Biochemist: How does a nanobody grip a surface where exposed aromatic and aliphatic side chains lie among so many charged ones? The target is a DUF4265 domain-containing protein from Methylotenera.

Target sequence: MLSVSFTEVRNAFEFVSSGSPAQHHAYINKDTGEIYWTSSVLTLEEEVPDDLETSSNYIEVPHKNELKLGQSFALSFIDQELPHEYNFVASLFRKRGAYRRFKDMLQYQGLLEKWYAFEAQASDDALIAWCQENGVNLTDTEQ

Starting nanobody: DVQLVESGGGLVQPGGSLRLSCAASESSIKDYALAWYRQGPGEQRELVAVITTNGATLYADSVKGRFTISRDNAKNMVYLLMSNLRPEDTAVYYCNRPFHEPWGQGTQVTVSS

Structural biologist: It has to cover the greasy parts while leaving the polar groups with partners or water. The structures and outcomes here all reflect a computer's prediction of the interface, and none is a laboratory measurement. Numbering is sequential along each chain, with no antibody scheme.

Biochemist: What is the net effect on binding of Val50Ile, in CDR2?

Structural biologist: A predicted net loss. Val50 rests against the target's Trp37. Isoleucine keeps that contact and reaches target Phe15, as the binder's Leu58 now does too. Extra contact does not guarantee a better fit, and the added methyl may crowd this spot.

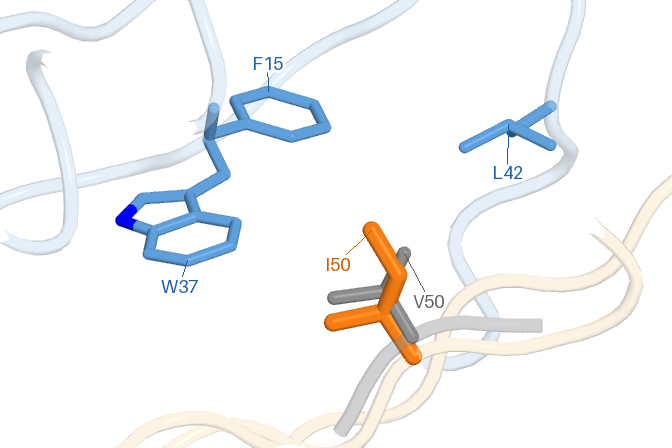
Val50Ile beside target Phe15, Trp37 and Leu42, with the old side chain gray, the new one orange and target residues blue. In every panel, a dashed line is a polar contact in that particular model; the text goes by what most predictions agree on, which may be fewer bonds.

Biochemist: A colleague thinks Leu58Ser, also in CDR2, binds more poorly than the incumbent, our best design so far. Is that true?

Structural biologist: Yes, far more poorly, by the prediction. Leu58 nestles against the target's Leu42 and Leu44, whereas the serine design cannot be placed reliably. A small polar group presumably leaves those leucines uncovered.

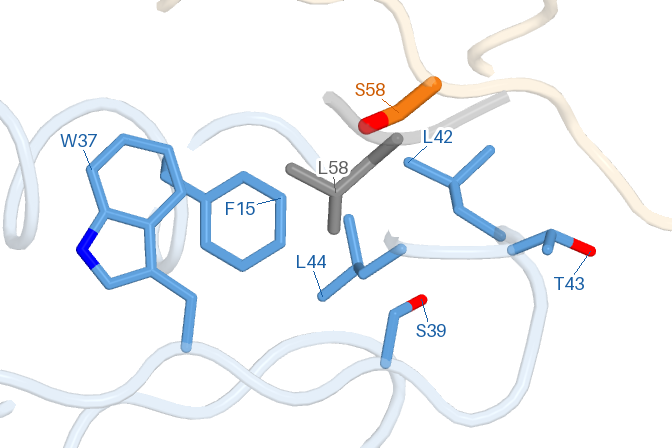
Leu58Ser with target Phe15, Trp37, Leu42 and Leu44.

Biochemist: Glu101Asp, in CDR3: keep or toss?

Structural biologist: Either, since predicted binding hardly moves; glutamate stays. The shorter aspartate keeps the salt bridge to target Lys103 and still touches target Tyr116, but loses the hydrogen bond to that tyrosine. That bond seems dispensable.

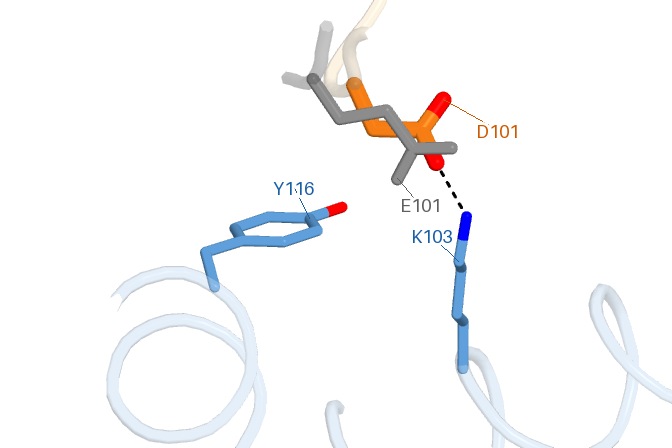
Glu101Asp with target Lys103 and Tyr116.

Biochemist: Tell me whether Gly55Lys, in CDR2, leaves binding better or worse.

Structural biologist: Neither; the predictions look about equal, so we retain glycine. Both residues only graze the target's Glu46. Lysine could pair with an acid, but no salt bridge appears.

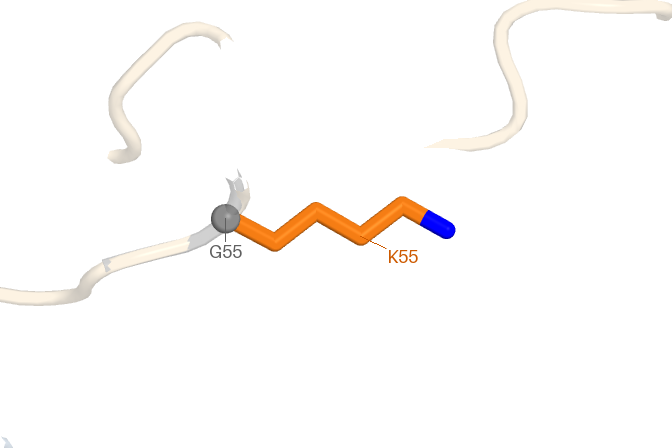
Gly55Lys, with no target residue near enough to be drawn.

Biochemist: Assume Leu58Ile is introduced. Is binding predicted to drop?

Structural biologist: Yes, steeply. Leucine's fit against target Leu42 and Leu44 gives way to a complex with no dependable arrangement. Isoleucine is just as greasy but branches closer to the backbone. Taken with serine, that suggests this position needs leucine's shape as well as its hydrophobicity.

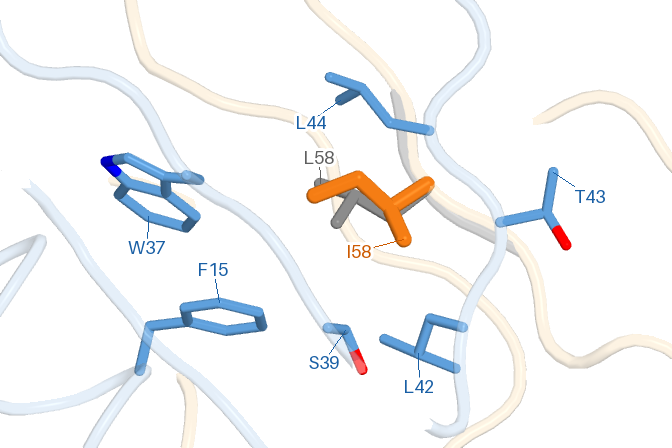
Leu58Ile laid onto the earlier design's pose, with target Phe15, Trp37, Leu42 and Leu44.

Biochemist: What does Thr52Ala, in CDR2, do to binding overall?

Structural biologist: It brings a predicted loss. Both residues touch the target's Trp37, but alanine probably covers less of the broad indole ring. Threonine remains.

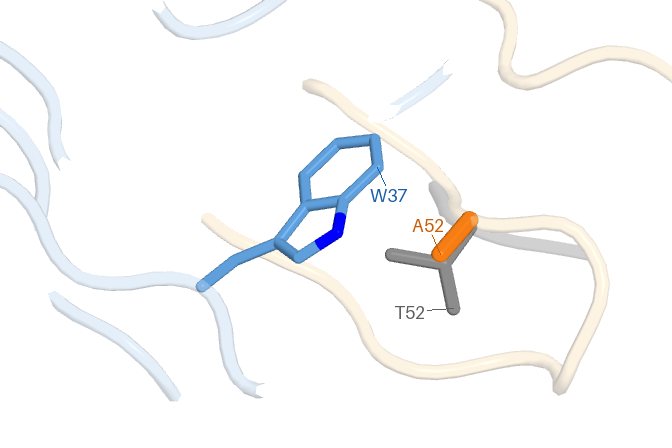
Thr52Ala beside target Trp37.

Biochemist: My colleague expects Tyr32Thr, in CDR1, to bind less well than the incumbent. Your opinion?

Structural biologist: The prediction agrees. Either residue merely brushes target Asn11, although the binder's Ala56 loses its contact with target Glu46. The effect may be indirect, since the local contacts don't explain it.

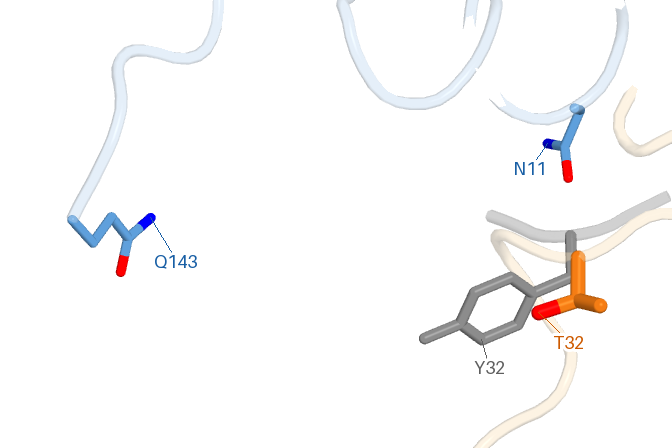
Tyr32Thr with target Asn11 and Gln143.

Biochemist: Keep or toss Arg97Pro, in CDR3?

Structural biologist: Toss; predicted binding worsens greatly. Arg97 forms a salt bridge with target Glu14, despite the like charge of target Arg10 nearby. Proline has no charge and only skims target Asn11. The binder's Asp31 also loses its backbone hydrogen bond to Asn11, and its Phe99 loses touch with target Glu14 and Lys64. Both the missing charge and proline's constrained backbone could contribute.

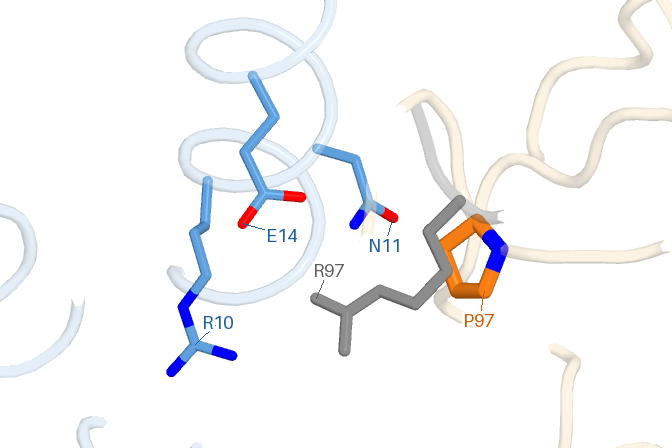
Arg97Pro with target Arg10, Asn11 and Glu14.

Biochemist: Does Ala33His, in CDR1, leave binding better or worse?

Structural biologist: Much worse, as modelled. Ala33 tucks against target Asn11 and Trp37 and makes a backbone hydrogen bond to Asn11. With histidine, no trustworthy binding geometry emerges. I infer that a space suited to a methyl cannot take a ring.

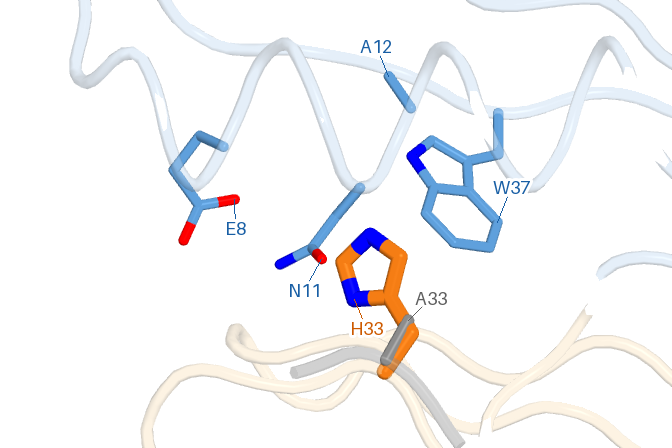
Ala33His with target Glu8, Asn11, Ala12 and Trp37.

Biochemist: Suppose we make Phe99Asn, in CDR3. Is binding predicted to fall?

Structural biologist: No, it's predicted to rise, and this design becomes the incumbent. Phe99 lies against the target's Glu14, Ser17, Ser18 and Lys64, all polar. Asparagine keeps those contacts and adds a hydrogen bond to that lysine, so an amide seems to suit the patch better than a phenyl ring. The binder's Leu58 also gains contact with target Phe15.

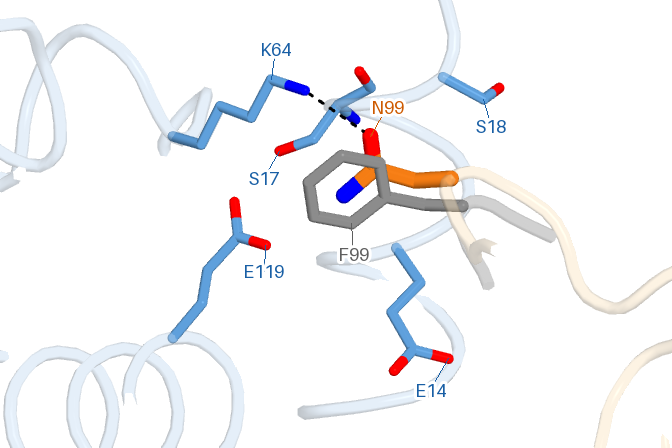
Phe99Asn with target Glu14, Ser17, Ser18 and Lys64.

Biochemist: What is the net effect of Pro98Tyr, next door?

Structural biologist: A large predicted loss. Proline sits lightly by target Glu14, Phe15 and Ser18, while tyrosine presses on Glu14, Phe15 and Trp37. The binder's Thr57 gains a hydrogen bond to target Glu45, and its Arg97 is no longer near target Arg10. However, binder Leu58 parts from Phe15 and binder Asn99 from Glu14. The ring may displace its neighbours, or the loop may need proline's stiffness.

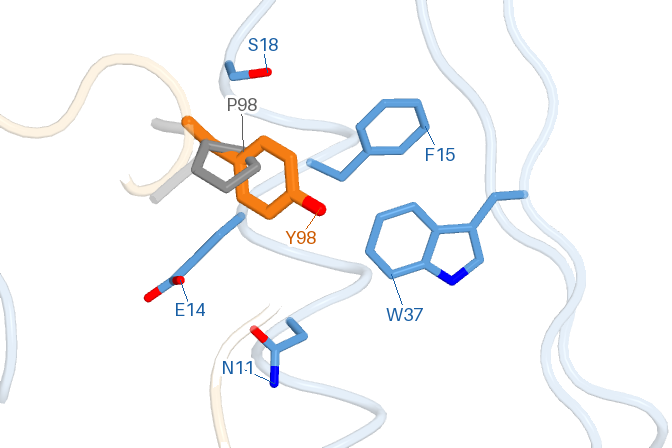
Pro98Tyr with target Glu14, Phe15, Ser18 and Trp37.

Biochemist: Is my colleague right that Thr52Arg binds more poorly than the incumbent?

Structural biologist: No, it is predicted to bind more strongly, and it takes over as incumbent, carrying Asn99 along. Arginine preserves threonine's contact with target Trp37 and adds a hydrogen bond to the backbone of target Ile35. Its length plausibly lets it lie along the ring and still reach that backbone with its polar tip. The binder's Pro98 also settles against target Glu14.

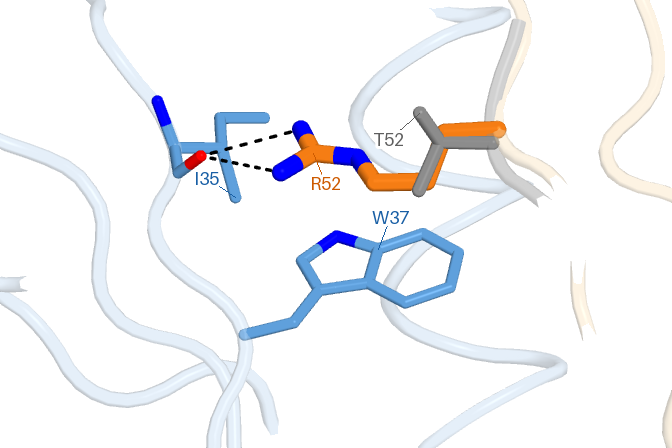
Thr52Arg with target Ile35 and Trp37.

Biochemist: And Arg52Tyr: keep or toss?

Structural biologist: Toss; computed binding is far weaker. Tyrosine still meets target Trp37, but the hydrogen bond to target Ile35 disappears. Threonine lacks that bond too, so the size of the loss may also reflect an awkward fit for a bulky, rigid ring.

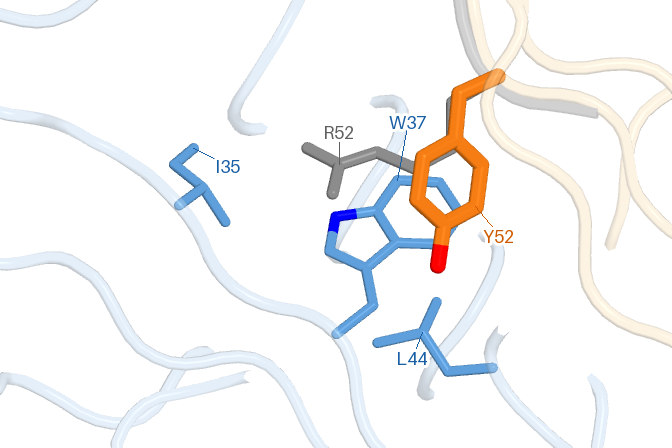
Arg52Tyr with target Ile35, Trp37 and Leu44.

Biochemist: Tell me whether Tyr32Ile makes binding better or worse.

Structural biologist: Neither, according to the prediction, so tyrosine stays. It now grazes target Arg10 and Asn11, while isoleucine grazes only Asn11, and the binder's His100 picks up a contact with target Glu14. Perhaps isoleucine supplies hydrophobic bulk that threonine lacks, though those two swaps are made in different incumbents.

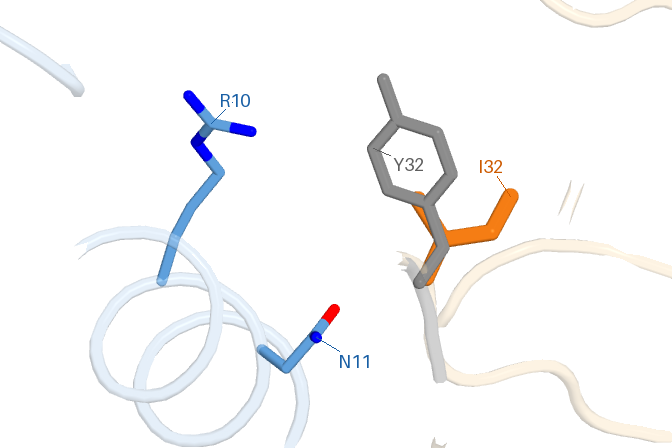
Tyr32Ile with target Arg10 and Asn11.

Biochemist: With Tyr59Lys in CDR2, is binding predicted to drop?

Structural biologist: No, it's predicted to stay level, and we retain tyrosine. Both residues hydrogen-bond to target Thr43, backbone to backbone, and lean on target Glu45. Lysine adds a salt bridge to Glu45, and the binder's Thr57 gains a hydrogen bond to the same acid. Such bonds may do little more than replace water.

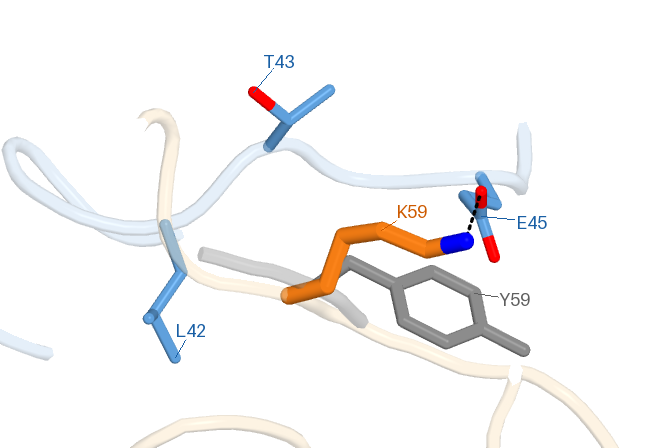
Tyr59Lys with target Leu42, Thr43 and Glu45.

Biochemist: What is the net effect of Ala56His, in CDR2?

Structural biologist: No net effect is predicted, so alanine remains. In this incumbent it scarcely reaches target Glu46. Histidine makes fuller contact but forms no hydrogen bond or salt bridge, which may be why it adds nothing.

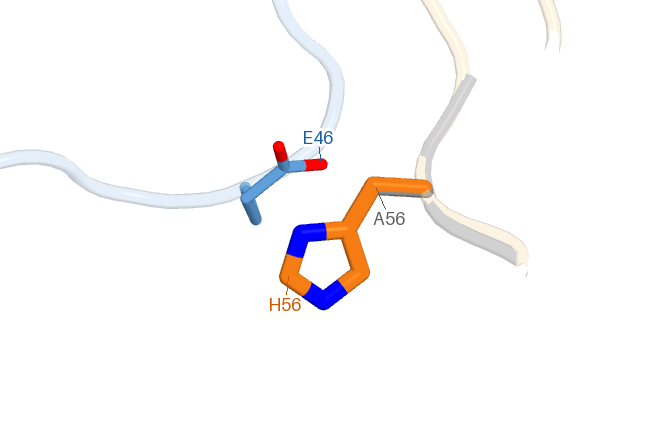
Ala56His beside target Glu46.

Biochemist: My colleague suspects that Asp31Gln, in CDR1, weakens binding. Does it?

Structural biologist: No, predicted binding is comparable, and aspartate stays. Both residues make the backbone hydrogen bond to target Asn11, which presumably doesn't depend on the side chain's charge.

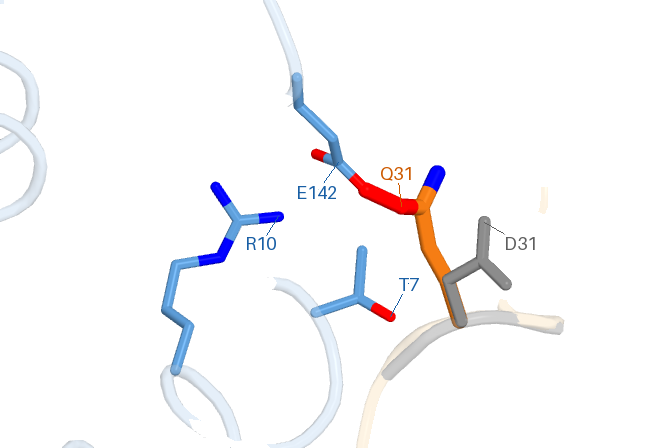
Asp31Gln with target Thr7, Arg10 and Glu142.

Biochemist: Arg52His: keep or toss?

Structural biologist: Toss; modelled binding worsens. Histidine touches target Trp37 but loses arginine's hydrogen bond to the backbone of target Ile35, probably because it is too short. Every residue tried here touches Trp37, yet only arginine makes that bond.

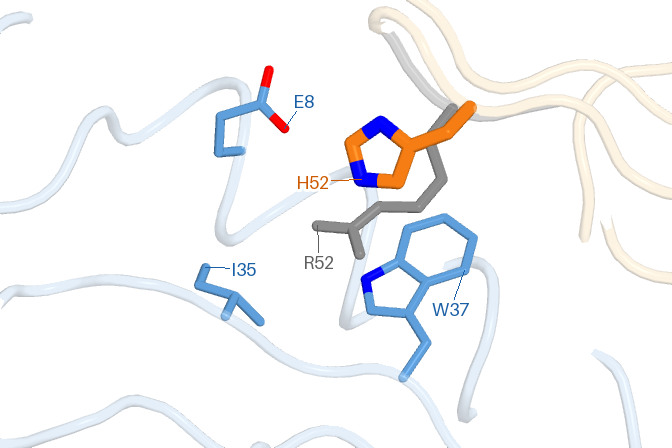
Arg52His with target Glu8, Ile35 and Trp37.

Biochemist: Which design comes out best overall?

Structural biologist: The one carrying Phe99Asn and Thr52Arg. It is predicted to bind far better than the starting nanobody, and its interface is modelled with confidence.

Final sequence: DVQLVESGGGLVQPGGSLRLSCAASESSIKDYALAWYRQGPGEQRELVAVIRTNGATLYADSVKGRFTISRDNAKNMVYLLMSNLRPEDTAVYYCNRPNHEPWGQGTQVTVSS

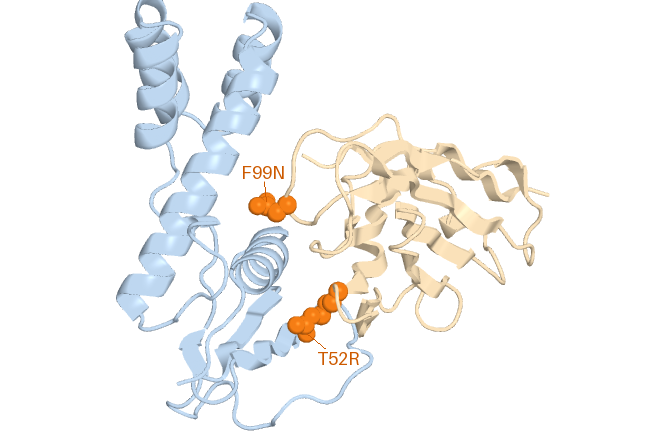
The whole final complex, with the target pale blue, the binder pale orange and the side chains that differ from the start as orange spheres.

Biochemist: So what does this target want from a binder?

Structural biologist: The predictions favor a close fit over its hydrophobic patch of Phe15, Trp37, Leu42 and Leu44. That means leucine at binder position 58, a small residue like alanine at 33, and valine over isoleucine at 50. At 52 they favor arginine, which both covers target Trp37 and bonds to the backbone of target Ile35.

In CDR3 they favor arginine at 97 facing target Glu14, proline at 98, and a small polar amide at 99 to bond with target Lys64. Either acid serves at 101, opposite target Lys103. Binder Thr53, Thr57 and Asp61 add hydrogen bonds, but no swap tests them.

Binder positions 31, 55, 56 and 59 tolerate the swaps tried without predicted gain, and 32 accepts isoleucine but fares worse with threonine. The predictions argue against aromatic rings at 33, 52 and 98, against shrinking 52 to alanine, against proline at 97, and against shortening or rebranching the leucine at 58.